A nanobody against a helical face of a UPF0033 domain-containing protein

The site on this UPF0033 domain-containing protein poses a problem of mixed chemistry. Its helix presents aliphatic and aromatic side chains interspersed with a lysine and an asparagine, and acidic residues lie nearby. A binder must cover the nonpolar surface without stranding the polar groups, which give up water when buried. Every structure and binding effect described here comes from computation, and none from experiment.

The target sequence is MDQSFNFPKQSPETAGKDISDKKGNVLDLKGTPCPINYVKAKLFLENLEAGDNLQIILDEGEPIKNVPESLKNDGHKILSIEKTGEFYKVTVKKG

The starting nanobody is DVQLQASGGGSVQAGGSLRLSCVASQNISSFFLTGWYRQVPGSQRERVALILDDNIKYAGSVEGRFTISRDNAKNSIYLQMNNLKPEDSAVYYCRASNFRSYWGQGTQVTVSS

This is the structural model for those sequences.
Amino acid sequence: MDQSFNFPKQSPETAGKDISDKKGNVLDLKGTPCPINYVKAKLFLENLEAGDNLQIILDEGEPIKNVPESLKNDGHKILSIEKTGEFYKVTVKKG
Amino acid sequence: DVQLQASGGGSVQAGGSLRLSCVASQNISSFFLTGWYRQVPGSQRERVALILDDNIKYAGSVEGRFTISRDNAKNSIYLQMNNLKPEDSAVYYCRASNFRSYWGQGTQVTVSS
């Protein structure tokens, strides 16, 4: 039997919302320069199952310019890019 | 390069507990990925519990029974294994990784029914 590789389960206060989904994969790379930010994102994705999502938080400039393209070249899919204040939230589907 | 020394394995009856330790020769906090894997002969090495930056992930089969922790002052990562089952029997390996992966030598865990 394959066992999913998960974050710890949510606390009881979330019982009215189905948060048991694996949508809680978040990697905060604010302040992390290229190429270290890419290496961390790649390593995180290597430890997810195909089809899993990862939300990556990136600074503007070089990080948002380069990291999504590098992950796309690795065979992952960029599902969305959302600007939030002075940083970006990128949702990536593991390929 | 980095050396990892795993210890704490042994034989225990089902329902028992063991605590694994892995001591790094360098600052453990410098690694993005640290954690534990296990392998049964003839099978692929599987993930058990990982610390990915500040995110902790567990295999579903061990969630609620195993707890990973890290002590930066001792350059160590630990795996507290409670309510052990025969299917937890394996060689357990610690790993630390950034660009390059480093592996411990393994420590045997044997759980008898």
């Amino acid at each position: 039997m394959d066992q999913s590789f998960n974050f710890p389960k949510q606390s009881p206060e979330t019982a009215g919302k189905d948060i048991s989904d694996k949508k809680g994969n978040v990697l905060d790379l604010k302040g992390t320069p290229c190429p270290i930010n890419y290496v961390k994102a790649k390593l995180f994705l290597e430890n997810l199952e195909a089809g899993d999502n990862l939300q990556i938080i990136l600074d503007e400039g070089e990080p948002i310019k380069n990291v999504p393209e590098s992950l796309k070249n690795d065979g992952h899919k960029i599902l969305s890019i959302e600007k939030t204040g002075e940083f970006y939230k990128v949702t990536v589907k593991k390929g | 390069d980095v050396q990892l020394q795993a210890s704490g394995g042994g034989s225990v009856q089902a329902g028992g507990s063991l605590r694994l330790s892995c001591v790094a020769s360098q600052n453990i906090s410098s690694f993005f990925l640290t954690g534990w894997y296990r392998q049964v002969p003839g099978s692929q090495r599987e993930r058990v519990a990982l610390i990915l930056d500040d995110n902790i992930k567990y295999a579903g089969s061990v969630e609620g029974r195993f707890t990973i922790s890290r002590d930066n002052a001792k350059n160590s990562i630990y795996l507290q294994m409670n309510n052990l089952k025969p299917e937890d029997s394996a060689v357990y390996y610690c790993r630390a990784s950034n660009f390059r992966s480093y592996w411990g030598q393994g420590t045997q865990v044997t759980v008898s029914s």

Residues are numbered sequentially along each chain, without an antibody numbering scheme. At the outset, binder F32, L33 and F99 cover the target helix around V39, K40, L43 and F44. Binder R47 pairs with target E49, while CDR2 reaches from the helix to the target's N-terminal segment. Each variant is made from the best design so far, called the parent, and all mutations are in the binder.

The first mutation, S97→Q, replaces a CDR3 serine that only grazes target L43. Its predicted effect on binding, judged against the parent, is an improvement. Glutamine packs against L43, probably because its longer side chain spans a gap that serine leaves open. Although binder K57 loses contact with target N6, Q97 is carried forward.

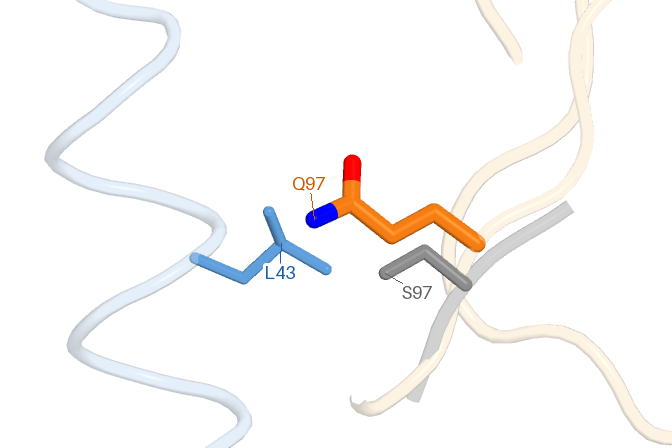
S97→Q beside target L43, with the old side chain in gray, the new one in orange and target residues in blue. Throughout, dashed lines are the polar contacts of just the one model drawn; only those that persist from model to model count as bonds in the text.

R100→N changes a CDR3 residue with no persistent target contact. Against the parent, this variant ties on predicted affinity. Asparagine makes no lasting contact either, suggesting that the charge here matters little. The parent is retained.

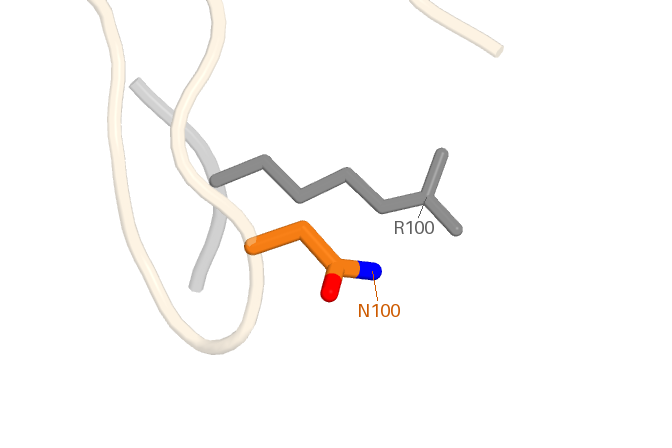
R100→N, with no target residue close enough to be drawn.

L33→V shortens a CDR1 side chain that rests on target L43. The modelled interface is plausibly as stable as before. The binder shifts, placing valine against target N47 and letting binder R95 hydrogen-bond to that asparagine. These contacts may offset the one lost, and the parent stands.

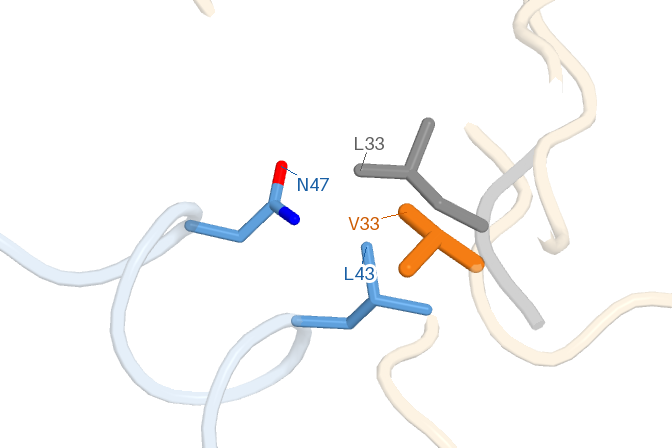
L33→V with target L43 and N47.

The next variant combines I56→T, K57→A and N98→R. In the parent, I56 brushes target F7, K57 lies against target F5, F7 and L48, and N98 skims target L43. After these mutations, the binder is expected to bind about as before. In a shifted pose, A57 meets target F44, T56 lightly touches N25 and F44, and R98 still skims L43. Binder Y37 gains a hydrogen bond to target N47, while binder F32 trades target L27 and F44 for V39. Gains and losses appear to balance, and none of the mutations is kept.

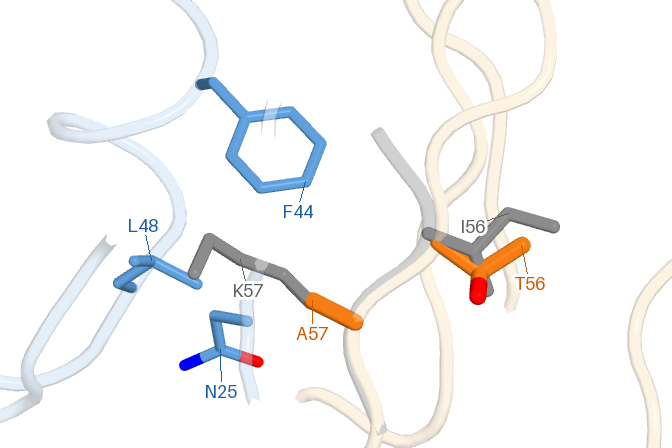
K57→A and I56→T with target N25, F44 and L48, the old binder laid onto the new pose.

K57→A is then made alone, removing the long side chain that lies against target F5, F7 and L48. The variant's predicted binding underperforms the parent by a wide margin. No reliable binding geometry emerges, so new contacts cannot be assigned. Lysine's methylene groups may support this parent's pose, although the preceding variant shows that accompanying mutations can make up for their loss.

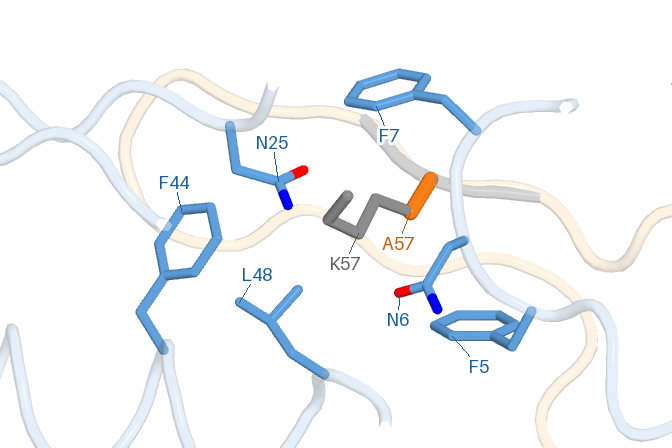
K57→A laid onto the earlier design's pose, with target F5, N6, F7, N25, F44 and L48.

L50→I moves the branch point of a CDR2 side chain that contacts target F5 and N47. The computed effect on binding is an improvement. The nanobody adopts a different pose, with isoleucine against target F44 and N47. Branching nearer the backbone may suit a seat on the helix better than one involving the N-terminal segment. This variant becomes the parent.

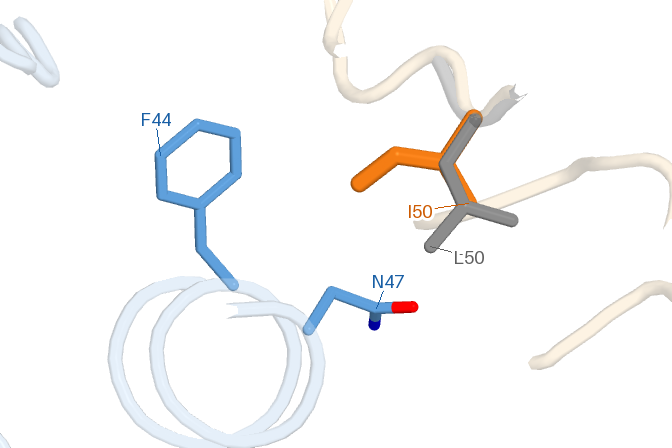
L50→I with target F44 and N47, the old binder laid onto the new pose.

L33→V is tested on this parent, where leucine still rests on target L43. The variant loses heavily on predicted affinity. Valine again moves to target N47, now in a different pose and without the added hydrogen bond from binder R95. The shorter side chain seems tolerable only when its surroundings compensate, so a result on one parent need not transfer to another.

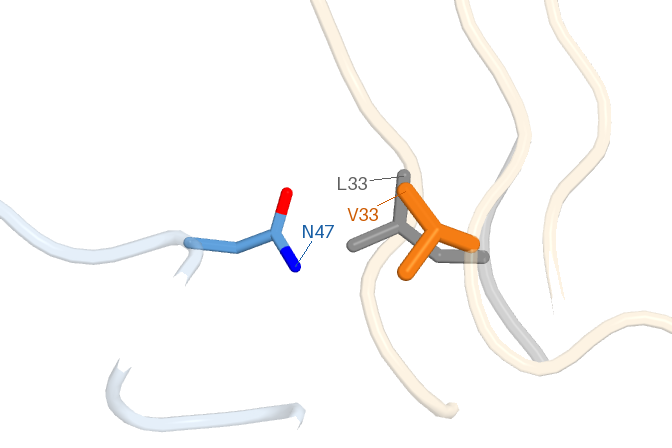
L33→V with target N47, the old binder laid onto the new pose.

L52→Q, K57→R and S101→K are introduced together. L52 lies against target K40 and F44, K57 contacts target L48, and S101 has no stable partner. The modelled interface is plausibly far less stable. As the pose shifts, Q52 and R57 hydrogen-bond to the backbone of target L43 and N47, respectively, while K101 stays unengaged. Q52 keeps F44 but leaves K40, and binder R47 loses its bond to the backbone of target E46. New hydrogen bonds may not repay the loss of nonpolar cover, but no single mutation can be blamed.

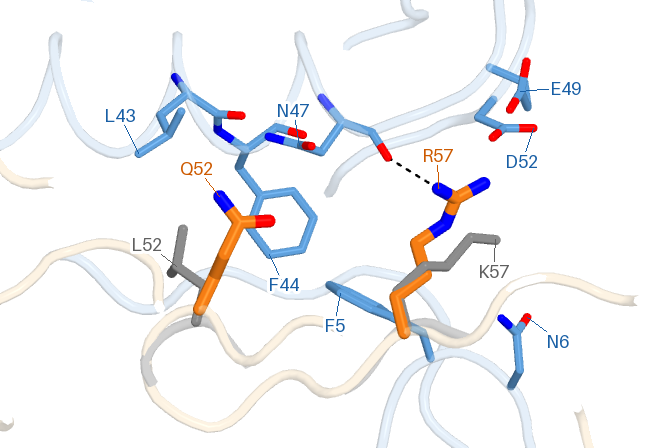
K57→R and L52→Q with target F5, N6, L43, F44, N47, E49 and D52, the old binder laid onto the new pose.

T34→L enlarges a CDR1 residue that does not steadily touch the target. After this mutation, the binder is predicted to bind much more loosely. Leucine remains out of contact, yet the pose shifts and binder L52 slides from target K40 to L43. The effect is presumably indirect, with the extra bulk disturbing how the binding loops are supported.

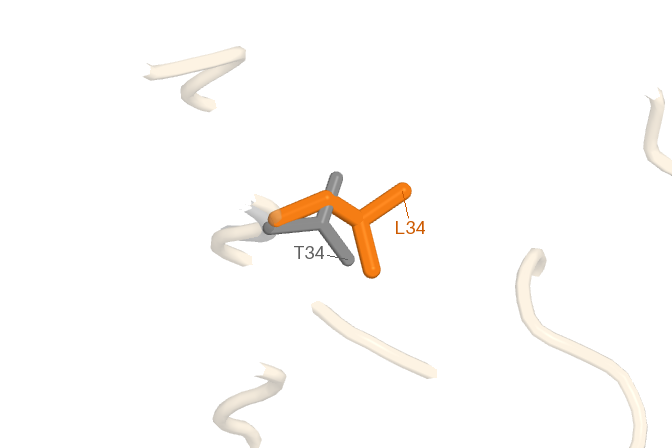
T34→L, the old binder laid onto the new pose, with no target residue near enough to be drawn.

N98→R replaces a CDR3 residue at the fringe of target V39 and L43. The variant's computed binding falls far below the parent's. The pose changes, and arginine only grazes L43. A large cation may be awkward beside this nonpolar patch, but it was tolerated in an earlier combination, and these light contacts do not explain the size of the loss.

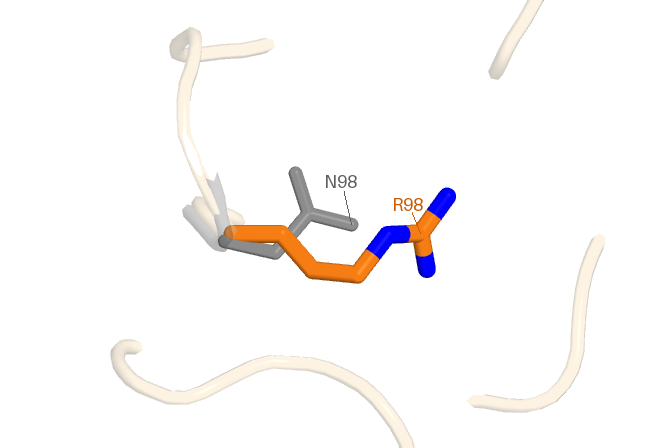
N98→R, the old binder laid onto the new pose, with no target residue within drawing range.

F32→Y, I50→L and K57→S make up the next variant. F32 covers target I36, V39, K40 and L43, I50 sits on target F44 and N47, and K57 meets target L48. The predicted effect on binding is a large reduction. The complex has no dependable geometry to inspect. A hydroxyl added at a largely nonpolar patch could be costly, but so could undoing the favorable isoleucine or shortening K57.

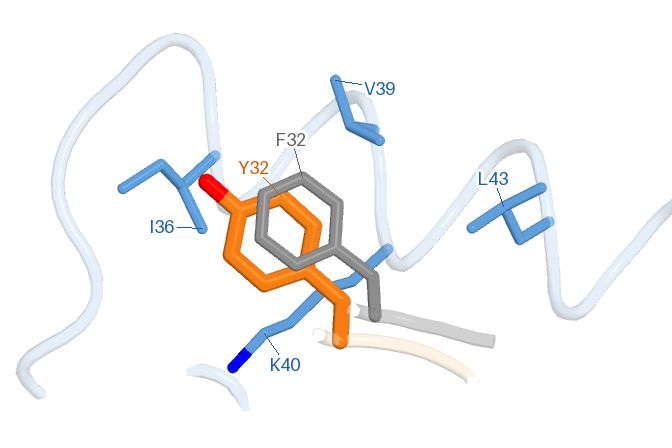
F32→Y with target I36, V39, K40 and L43.

Another combination joins L33→V, I50→L and F99→G. The original side chains contact target L43, target F44 and N47, and target V39, respectively. Against the parent, this variant loses badly on predicted affinity. In a different pose, V33 lies on target N47, L50 only brushes that residue, and G99 grazes target L43. Nonpolar cover thins along the helix, a likely cause, though L33→V alone already produces a large loss on this parent.

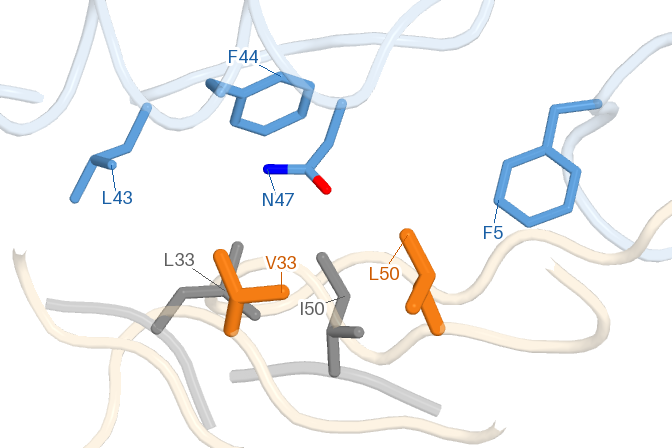
L33→V and I50→L with target F5, L43, F44 and N47.

D53→E, F99→I and S101→R follow as a group. D53 forms a salt bridge with target K40, F99 rests on target V39, and S101 makes no regular contact. The computed interface is plausibly much less stable. E53 keeps the salt bridge, I99 moves to target I36, and R101 finds no partner. With the pose shifted, binder F32 leaves target I36 and V39 for L27 and F44, and binder R47 loses its bond to the target E46 backbone. Uncovering V39 may contribute, but the mutations' effects cannot be separated here.

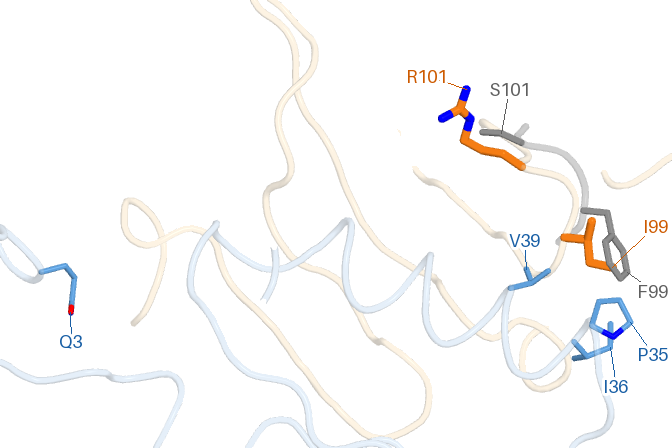
F99→I and S101→R with target Q3, P35, I36 and V39.

D54→G, K57→A and R100→N are next applied together. Of the original residues, only K57 steadily touches the target, at L48. After these mutations, the binder is predicted to bind more tightly. G54 and N100 stay out of contact, but the pose shifts to bring A57 onto target F44. Binder L33 gains target F44 and N47, and binder N55 gains target L27, while binder Q97 leaves target L43 and binder R47 lacks its bond to the E46 backbone. A flexible glycine and a small alanine may let CDR2 settle around F44. Since K57→A alone fared poorly on an earlier parent, the credit belongs to the combination in this background, and all three mutations are carried forward.

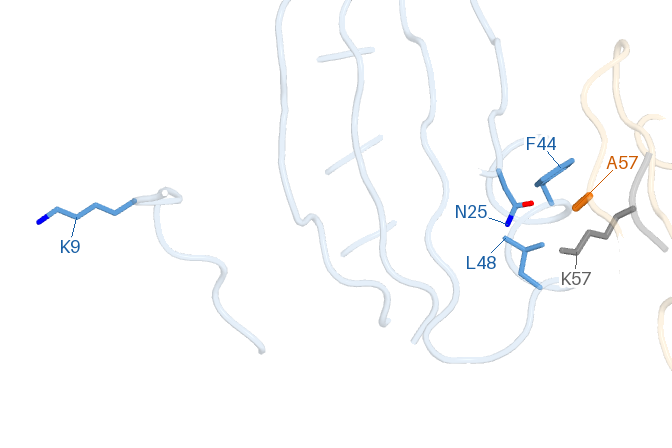
K57→A with target K9, N25, F44 and L48.

D53→E, now made alone, lengthens the acidic side chain paired with target K40. The variant's predicted binding greatly underperforms the parent. Glutamate preserves the salt bridge and also packs against K40, so the contacts offer no clear explanation. The extra methylene may strain the pairing or make it costlier to hold in place.

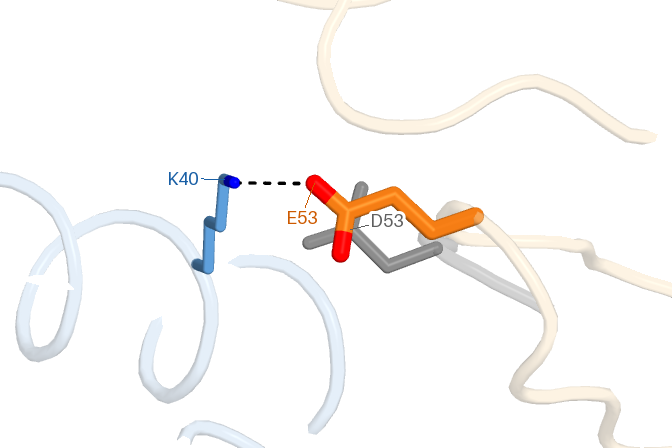
D53→E with target K40.

N55→H alters a CDR2 residue that lies against target L27, D28 and F44 and hydrogen-bonds to the D28 backbone. The modelled effect on binding is a reduction. Histidine keeps these contacts and adds a hydrogen bond to the backbone of target V26, while binder Q97 and F99 gain target L43 and I36, respectively. The added contacts leave the loss unexplained, though the ring may fit the strand edge less comfortably than an amide.

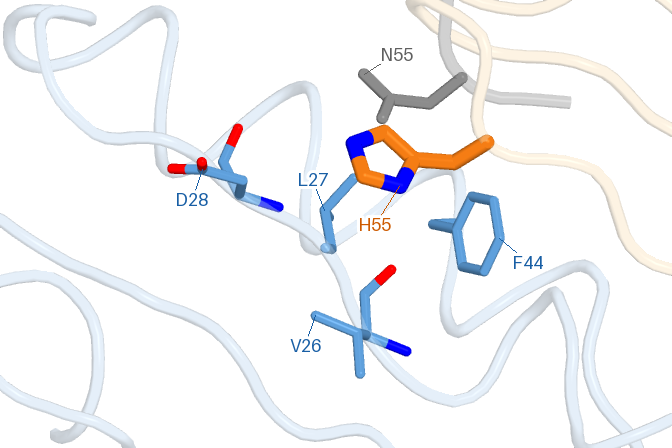
N55→H with target V26, L27, D28 and F44.

F32→L removes the aromatic ring that covers target V39, K40 and L43. Against the parent, the variant ties on predicted affinity. Leucine retains only L43, while binder R95 gains a hydrogen bond to target N47, which may compensate for the smaller footprint. The parent keeps F32.

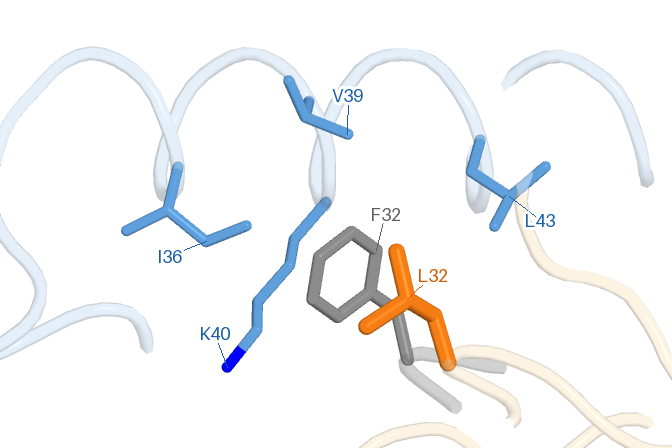
F32→L with target I36, V39, K40 and L43.

The best design overall carries L50→I, D54→G, K57→A, S97→Q and R100→N. Its interface is modelled with confidence, and its predicted binding is far better than that of the starting nanobody.

Its sequence is DVQLQASGGGSVQAGGSLRLSCVASQNISSFFLTGWYRQVPGSQRERVAIILDGNIAYAGSVEGRFTISRDNAKNSIYLQMNNLKPEDSAVYYCRAQNFNSYWGQGTQVTVSS

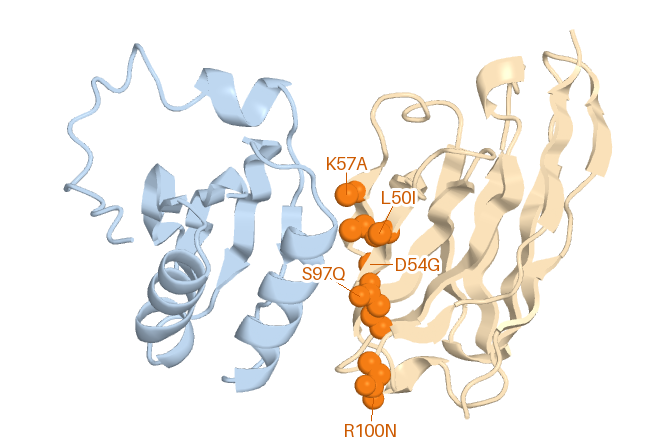
The final complex, with the target in pale blue, the binder in pale orange and side chains that differ from the start as orange spheres.

The predictions favor a binder that covers the target helix with nonpolar side chains. Binder L33, I50, L52 and A57 surround target F44, while binder F32, L33 and F99 cover the stretch from V39 to L43. Isoleucine is preferred to leucine at position 50, position 32 accepts leucine as well as phenylalanine, and alanine at 57 is favored only in suitable company, here G54 and N100. Polar partners complete the interface: binder Y37 and Q97 hydrogen-bond to target N47 and binder R47 to its backbone, the short acid D53 pairs with target K40, and the compact amide N55 meets the target D28 backbone.

On the later parents, the predictions disfavor valine at 33, leucine at 34, glutamate at 53, histidine at 55 and arginine at 98. Combinations that make position 32 or 52 more polar, or remove the ring at 99, also fare poorly, though their individual costs are unresolved. What this target appears to want is close nonpolar packing edged by polar side chains of the proper length, and additional contacts alone do not ensure tighter predicted binding.